Q: A leucine on a target helix lies against both CDR2 and CDR3 of the starting nanobody. The target is a bacterial PTS EIIA type-2 domain-containing protein.

Target: MKIDEILKKESVIPDLAGKNKPEVIKEMAQCLKKNNIIKNDQALFETLMEREKLGSTGIGENVAIPHGKSDEVTKIITVFARSLNGVDFESLDQKPVHFVCMVIAPAHSTGQHLKVLARISRLFKNQGLREGVLKSENSDAIYSILLEEDSKFI

Starting nanobody: QVQLQESGGGLVQAGGSLRLSCAASGQTFSIKAMGWFRQAPGKEREFVALIDWIDGSTYYADSVQGRFTISRDNAETTVYLQMNSLKPEDTAVYYCAAGNLFKLLDPEDVKYWGQGTQVTVSS

Backbone model:
Amino acid sequence: MKIDEILKKESVIPDLAGKNKPEVIKEMAQCLKKNNIIKNDQALFETLMEREKLGSTGIGENVAIPHGKSDEVTKIITVFARSLNGVDFESLDQKPVHFVCMVIAPAHSTGQHLKVLARISRLFKNQGLREGVLKSENSDAIYSILLEEDSKFI
Amino acid sequence: QVQLQESGGGLVQAGGSLRLSCAASGQTFSIKAMGWFRQAPGKEREFVALIDWIDGSTYYADSVQGRFTISRDNAETTVYLQMNSLKPEDTAVYYCAAGNLFKLLDPEDVKYWGQGTQVTVSS
């Protein structure tokens, strides 16, 4: 499943205002509401926070991949966000997070979201990609570099 | 440290079924996902199935979808692989894997492996 199938340009936040896990997850859920992808951003926020309580999705290398299910979507969708200053996401390596990719799956999904999580994790192993995203001028540049690097996988 | 012990392998006729088990011991609190890989003679180790230990979500390789079912017993930190409608091409050594969810889709990233259990499917 390629990134352009699940991420819209409008769902790229070039610089997060949030400074910690709850603020960031709320900001990214609000992006989906603003873009008319979901109606109830508060319910989504609560779902994602409940998942985070079971174990942080800050996976190291400045990356977090918060994820959960929603009955408001019929296919997997994502929001990508950069934080220039870094976010306290309670990451497993105890370092700030600069790259957050939120993944929302349909409520009836039986694990298709795991393919997306794996692809995002693999993509962000690339230090050149991480550096390129940080240096990007705006959301369009971020979106372009994400798609360019994603195109190198099958 | 985590130790993984597979069991349940054996010889079965095509169309038959087997159930593999993998019990984890040691620092099992650190396990966030468990899964199965397999390696046929002369081939590279390939992903079969995984289960997210946090929410129970499952994922399967296309070659086994609909025939294999992964499940868990949280109390004993044990994962199972129910293999139905077995084919000769399912013949392989099956390896249990454990670790972080994000590290269990590529064999090069896997932190903990079992020793493997042989599954042989005869025509």
């Amino acid at each position: 499943m390629k990134i352009d199938e699940i991420l819209k340009k409008e769902s790229v936040i070039p610089d997060l205002a949030g400074k910690n896990k709850p603020e960031v997850i709320k900001e990214m859920a609000q992006c989906l509401k603003k873009n008319n992808i979901i109606k109830n951003d508060q319910a989504l926020f609560e779902t994602l926070m409940e998942r985070e309580k079971l174990g942080s999705t800050g996976i190291g290398e400045n990356v977090a991949i918060p994820h959960g299910k929603s009955d408001e979507v019929t296919k997997i969708i994502t929001v990508f966000a950069r934080s220039l200053n870094g976010v306290d996401f309670e990451s497993l390596d105890q370092k700030p997070v600069h790259f957050v990719c939120m993944v929302i799956a349909p409520a009836h999904s039986t694990g298709q979201h795991l393919k997306v999580l794996a692809r995002i994790s693999r993509l962000f192993k690339n230090q050149g990609l991480r550096e390129g995203v940080l240096k990007s001028e705006n959301s369009d540049a971020i979106y372009s570099i994400l798609l360019e690097e994603d195109s190198k996988f099958i | 440290q985590v130790q993984l012990q597979e069991s349940g392998g054996g010889l079965v006729q095509a169309g038959g079924s087997l159930r593999l088990s993998c019990a984890a011991s040691g620092q099992t609190f650190s396990i966030k996902a468990m899964g199965w890989f397999r390696q046929a003679p002369g081939k590279e180790r390939e992903f079969v199935a995984l289960i997210d230990w946090i929410d129970g979500s499952t994922y399967y390789a296309d070659s086994v979808q609909g025939r294999f079912t992964i499940s868990r017993d949280n109390a004993e930190t044990t994962v199972y692989l129910q293999m139905n409608s077995l084919k000769p091409e399912d013949t392989a050594v099956y390896y249990c894997a454990a670790g972080n969810l994000f590290k269990l889709l590529d064999p090069e990233d896997v932190k903990y492996w079992g020793q493997g259990t042989q599954v042989t499917v005869s025509s």

What holds them together?

A: All structures and binding effects here are computed, not measured. That leucine is the target's Leu114, met by the binder's Leu50, Tyr59 and Leu101. Nearby, binder Phe102 rests against target Ile59, Ile65, His67 and Leu117, and binder Asp109 pairs with target Lys125. Nanobody numbering is sequential.

Q: Does Leu50Thr/Ser57Lys, in CDR2, leave the target bound more firmly?

A: No, far less firmly, by prediction. Leu50 covers target Leu114, while Ser57 only grazes the target near Lys69. The variant cannot be placed reliably. Lost hydrophobic cover or charge repulsion could be responsible.

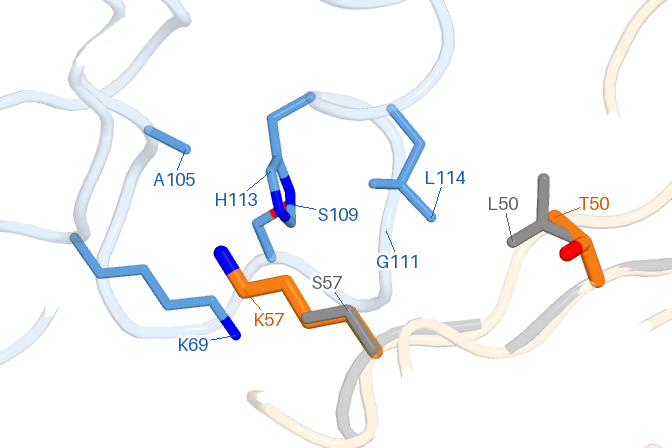
Leu50Thr/Ser57Lys overlaid on the earlier pose near target Lys69 and Leu114, with old side chains gray, new ones orange and target residues blue. Each close-up shows one of several predicted models, with close polar atoms joined by dashes; the text counts only contacts that most of the models share.

Q: Is binding worse or better with Ile54Leu/Leu101Phe?

A: Better, the predictions say, so this becomes the working design. Binder Leu54 keeps contact with the target's own Leu54 but leaves Arg51. In CDR3, the larger Phe101 reaches target Leu117 as well as Leu114. The pose shifts: binder Asp52 and Asp55 form salt bridges with Arg51, framework Phe47 meets Leu114, and Tyr59 leaves target Lys115. Neither mutation can take sole credit.

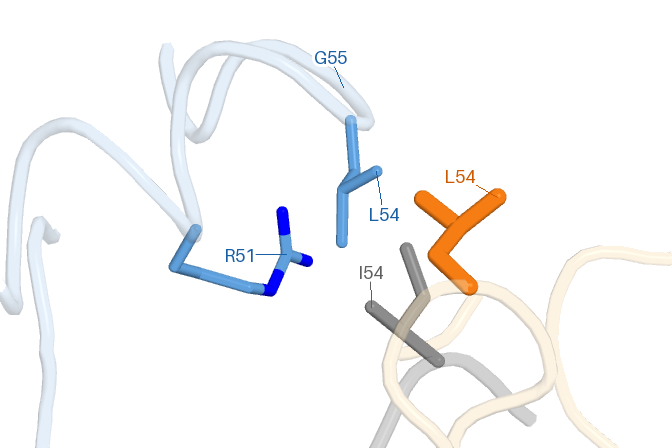
Ile54Leu beside target Arg51, Leu54 and Gly55.

Q: Does Phe102Trp/Leu105Asp, in CDR3, make a better binder?

A: No, a much worse one is predicted, with no dependable pose. Phe102 sits against target Thr57, Ile59, Ile65 and His67, and Leu105 against Leu114, Leu117 and Ala118. Tryptophan may be too bulky, or aspartate too costly to bury.

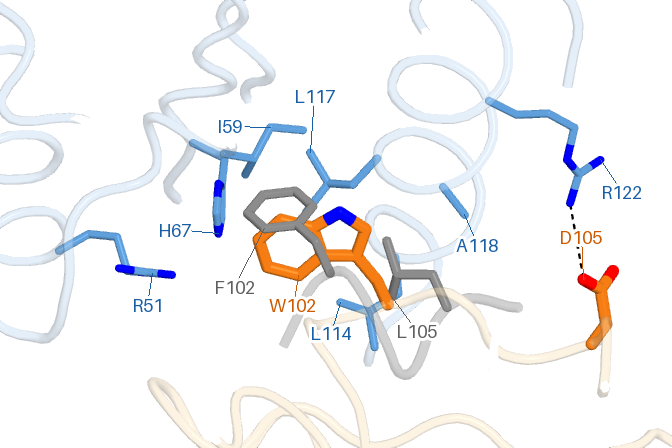
Phe102Trp/Leu105Asp among target Ile59, His67, Leu114 and Leu117.

Q: Would swapping to Phe101Val improve our hit?

A: No, it is predicted to be a lateral change, and Phe101 stays. Valine keeps target Leu114 but loses Leu117. The pose shifts, dropping the Arg51 salt bridges and Phe47's contact. Binder Thr58 gains a backbone hydrogen bond with target Thr110 and Tyr59 regains Lys115, perhaps compensating.

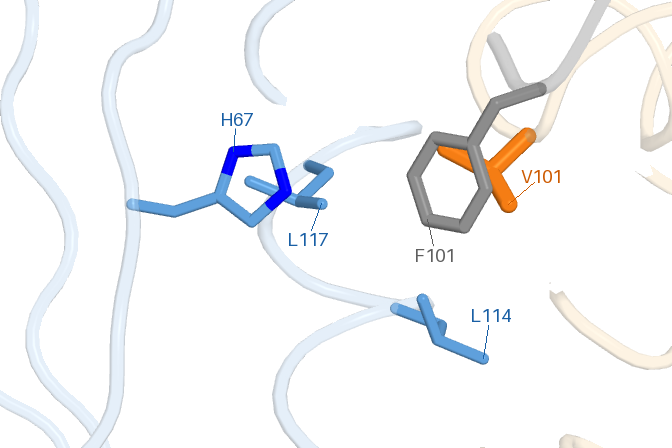
Phe101Val near target His67, Leu114 and Leu117.

Q: I'm curious whether Phe101Ser/Leu105His holds the target more firmly than the working design does.

A: No, far less firmly in the prediction, and its placement is uncertain. Both original side chains cover target Leu114 and Leu117. Polar replacements probably suit that greasy surface poorly, though their effects cannot be separated.

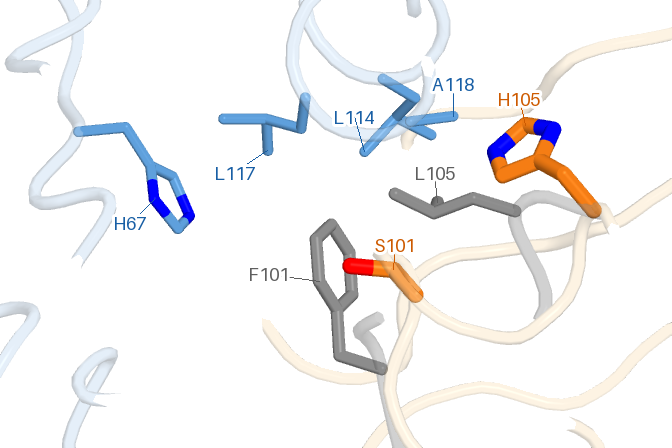
Phe101Ser/Leu105His near target Leu114, Leu117 and Ala118.

Q: Is binding worse or better with Phe101Met?

A: Much worse, as computed. Methionine keeps target Leu114 and loses Leu117, but so does valine, so that alone is no explanation. Here binder Tyr59 also leaves target Thr110, and Tyr60 loses its backbone hydrogen bonds to Thr110 and Gly111, which may matter more.

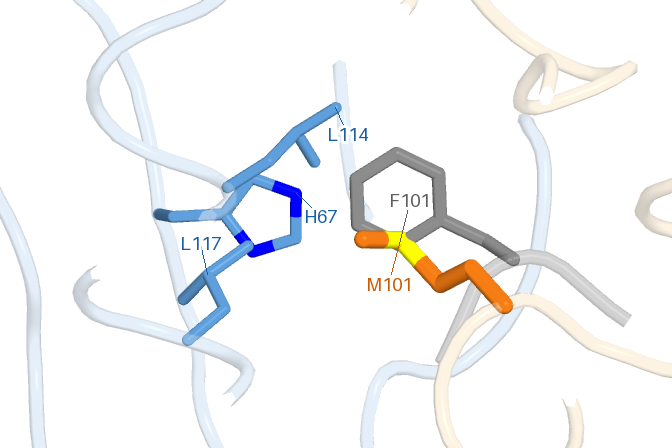
Phe101Met near target His67, Leu114 and Leu117.

Q: Does Tyr59Asn make this a better binder?

A: No, a far worse one by prediction. This CDR2 tyrosine spans target Thr110, His113 and Leu114, whereas asparagine reaches only Leu114. Tyr60's hydrogen bonds and the bridge from Asp55 to Arg51 also disappear, suggesting that the ring steadies its neighbours.

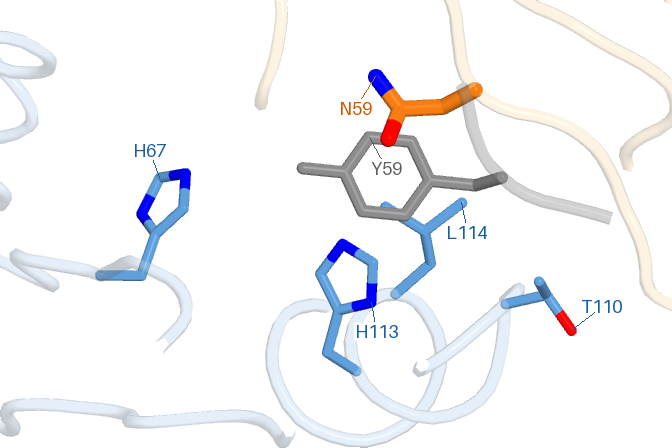
Tyr59Asn beside target Thr110, His113 and Leu114.

Q: Would Asp55Tyr/Phe102Asn be an improvement?

A: No, a large predicted setback, without a credible pose. Tyrosine lacks the charge that pairs Asp55 with target Arg51, and asparagine lacks the ring that rests on target Ile59 and Ile65. Either loss could be decisive.

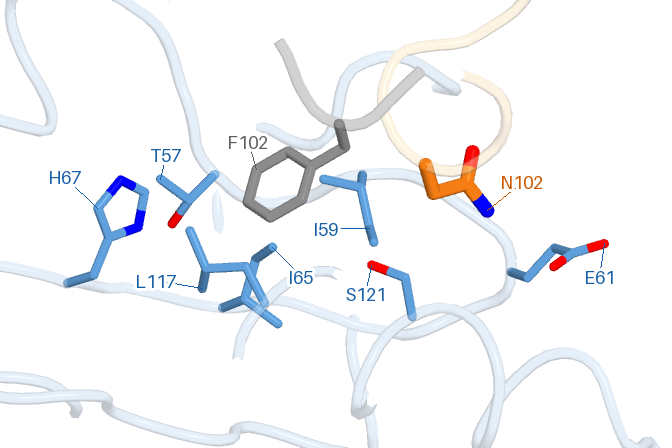
Phe102Asn near target Thr57, Ile59, Ile65 and His67.

Q: Does Tyr59Asp leave the target bound more firmly?

A: No, less firmly, the predictions indicate. Aspartate keeps target Leu114 and forms a salt bridge with Lys115, but gives up Thr110 and His113. The pose shifts, taking binder Phe47 and Leu50 off Leu114 and Asp52 off Arg51. The new charge pair apparently cannot repay those losses.

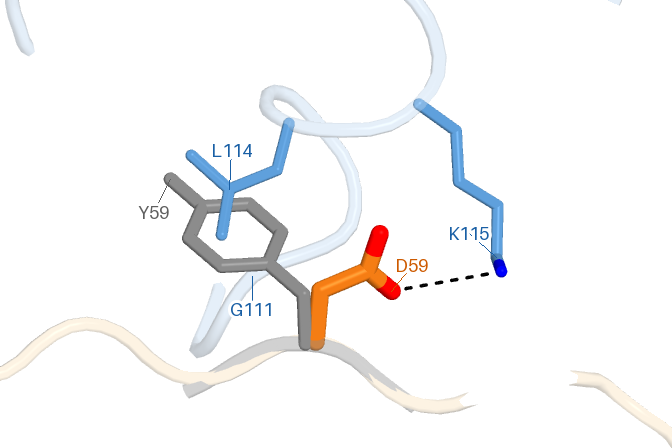
Tyr59Asp near target Leu114 and Lys115, with the old binder overlaid on the new pose.

Q: Is binding worse or better with Leu105Gln?

A: Far worse, by prediction, with no trustworthy placement. Leucine lies on target Leu114, Leu117 and Ala118, whose side chains offer an amide no hydrogen-bond partners. This lone mutation suggests that the spot tolerates polarity badly.

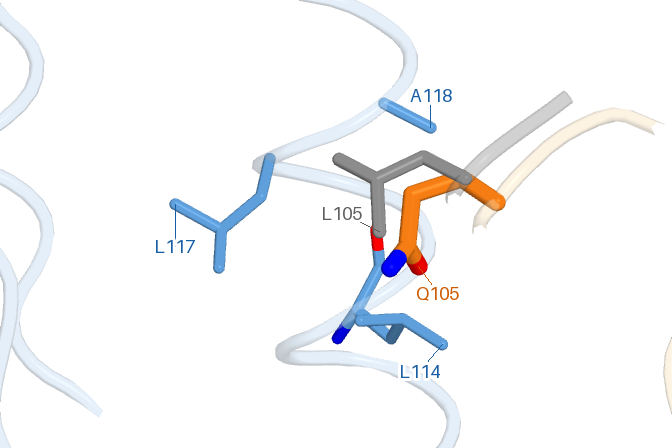
Leu105Gln overlaid on the earlier pose beside target Leu114, Leu117 and Ala118.

Q: Does Leu50Ala/Phe101Tyr make a better binder?

A: No, a much worse one is expected, and the pose is unresolved. Both positions ordinarily touch target Leu114. Alanine may leave a gap, while tyrosine may push a hydroxyl into nonpolar surroundings near Leu117.

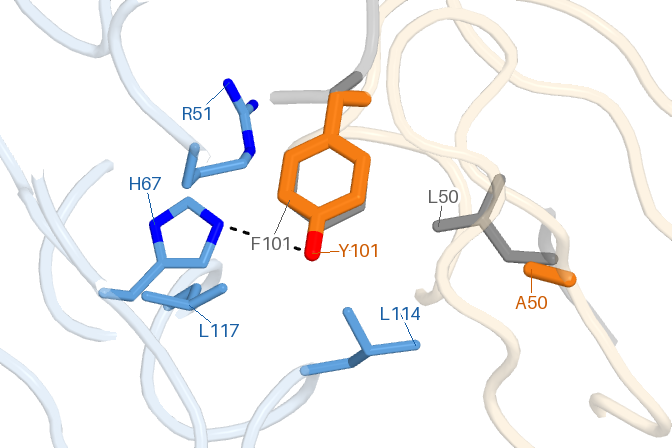
Leu50Ala/Phe101Tyr near target His67, Leu114 and Leu117.

Q: Would the Thr58Leu variant improve our hit?

A: Yes, a predicted improvement, and it becomes the working design. Threonine and leucine at this CDR2 position both merely brush target Lys69 and Thr110, so the contacts do not explain the gain.

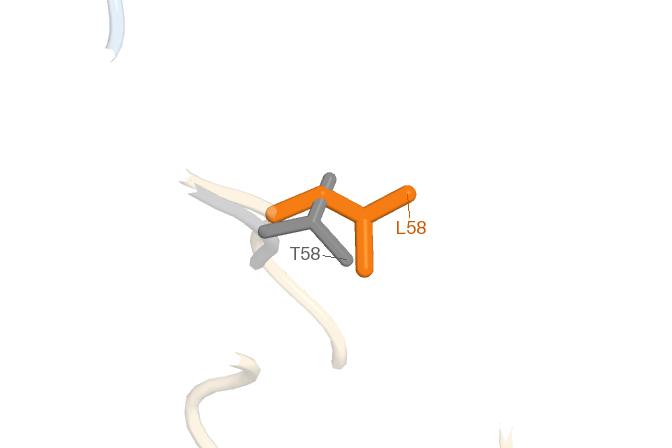
Thr58Leu, with no target residue close enough to be drawn.

Q: And does Leu58Ala hold the target more firmly?

A: No, less firmly, as modelled, so Leu58 stays. Alanine skims the same target residues. Leucine might support the binder's own loop, but that is conjecture.

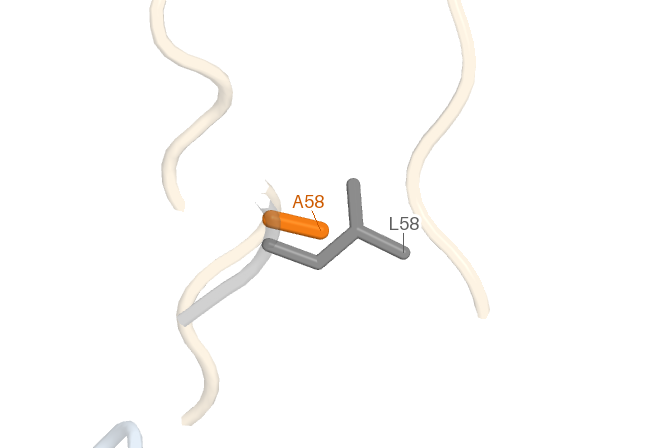
Leu58Ala, with no target residue near enough to be shown.

Q: Is binding worse or better with Leu50Ile?

A: Better, by prediction, and it joins the working design. Both side chains contact target Leu114. Isoleucine keeps the same size and hydrophobicity but branches nearer the backbone, which may give a snugger fit.

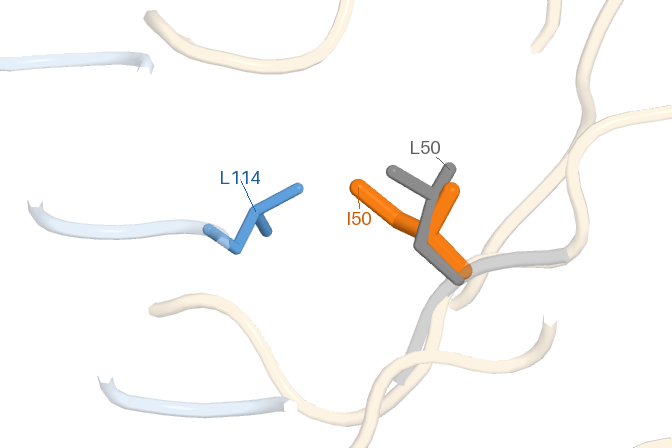
Leu50Ile against target Leu114.

Q: Does Leu105Phe make a better binder?

A: No, a far worse one is predicted, with no convincing pose. Phenylalanine is hydrophobic too, but its rigid ring may not fit where leucine meets target Leu114, Leu117 and Ala118.

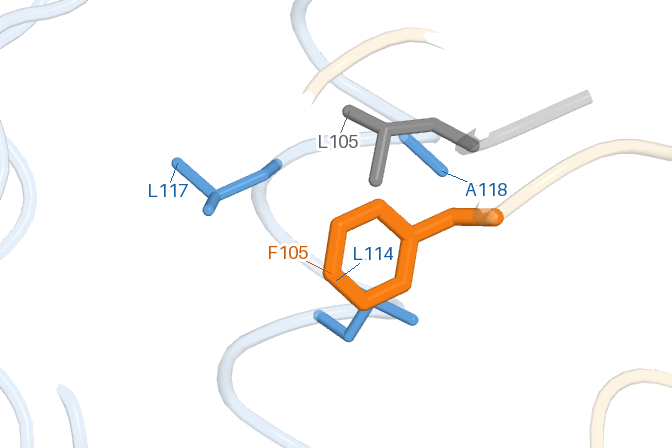
Leu105Phe overlaid on the earlier pose beside target Leu114, Leu117 and Ala118.

Q: Which design comes out best overall?

A: The one carrying Leu50Ile/Ile54Leu/Thr58Leu/Leu101Phe. It is predicted to bind far better than the start, with a confidently modelled interface.

Final nanobody: QVQLQESGGGLVQAGGSLRLSCAASGQTFSIKAMGWFRQAPGKEREFVAIIDWLDGSLYYADSVQGRFTISRDNAETTVYLQMNSLKPEDTAVYYCAAGNFFKLLDPEDVKYWGQGTQVTVSS

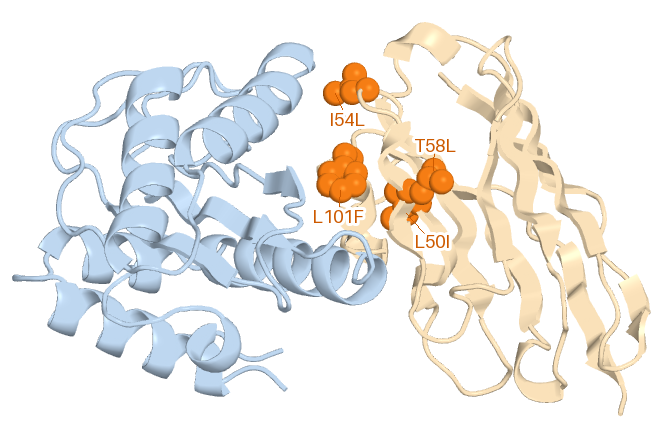
The final complex, target pale blue and binder pale orange, with side chains that differ from the start as orange spheres.

Q: What does this target want from a binder?

A: The predictions favor well-fitted hydrophobic cover around target Leu114 and Leu117, from binder Phe47, Ile50, Tyr59, Phe101 and Leu105, with Phe102 against target Ile59, Ile65 and His67. Valine is tolerated at 101. Binder Leu54 meets target Leu54, and leucine is preferred at binder position 58 for unclear reasons.

Around that core, the favored design pairs binder Asp52 and Asp55 with target Arg51, and Asp106 and Asp109 with Lys125. Framework Tyr60, Asp62 and Gln65 hydrogen-bond to the target stretch from Thr110 to Gln112.

On the binder, the predictions argue against small polar replacements for Tyr59, methionine at 101, and polar or aromatic side chains at 105. Shrinking position 50 or replacing Phe102 also looks risky, though those changes appear only alongside other mutations.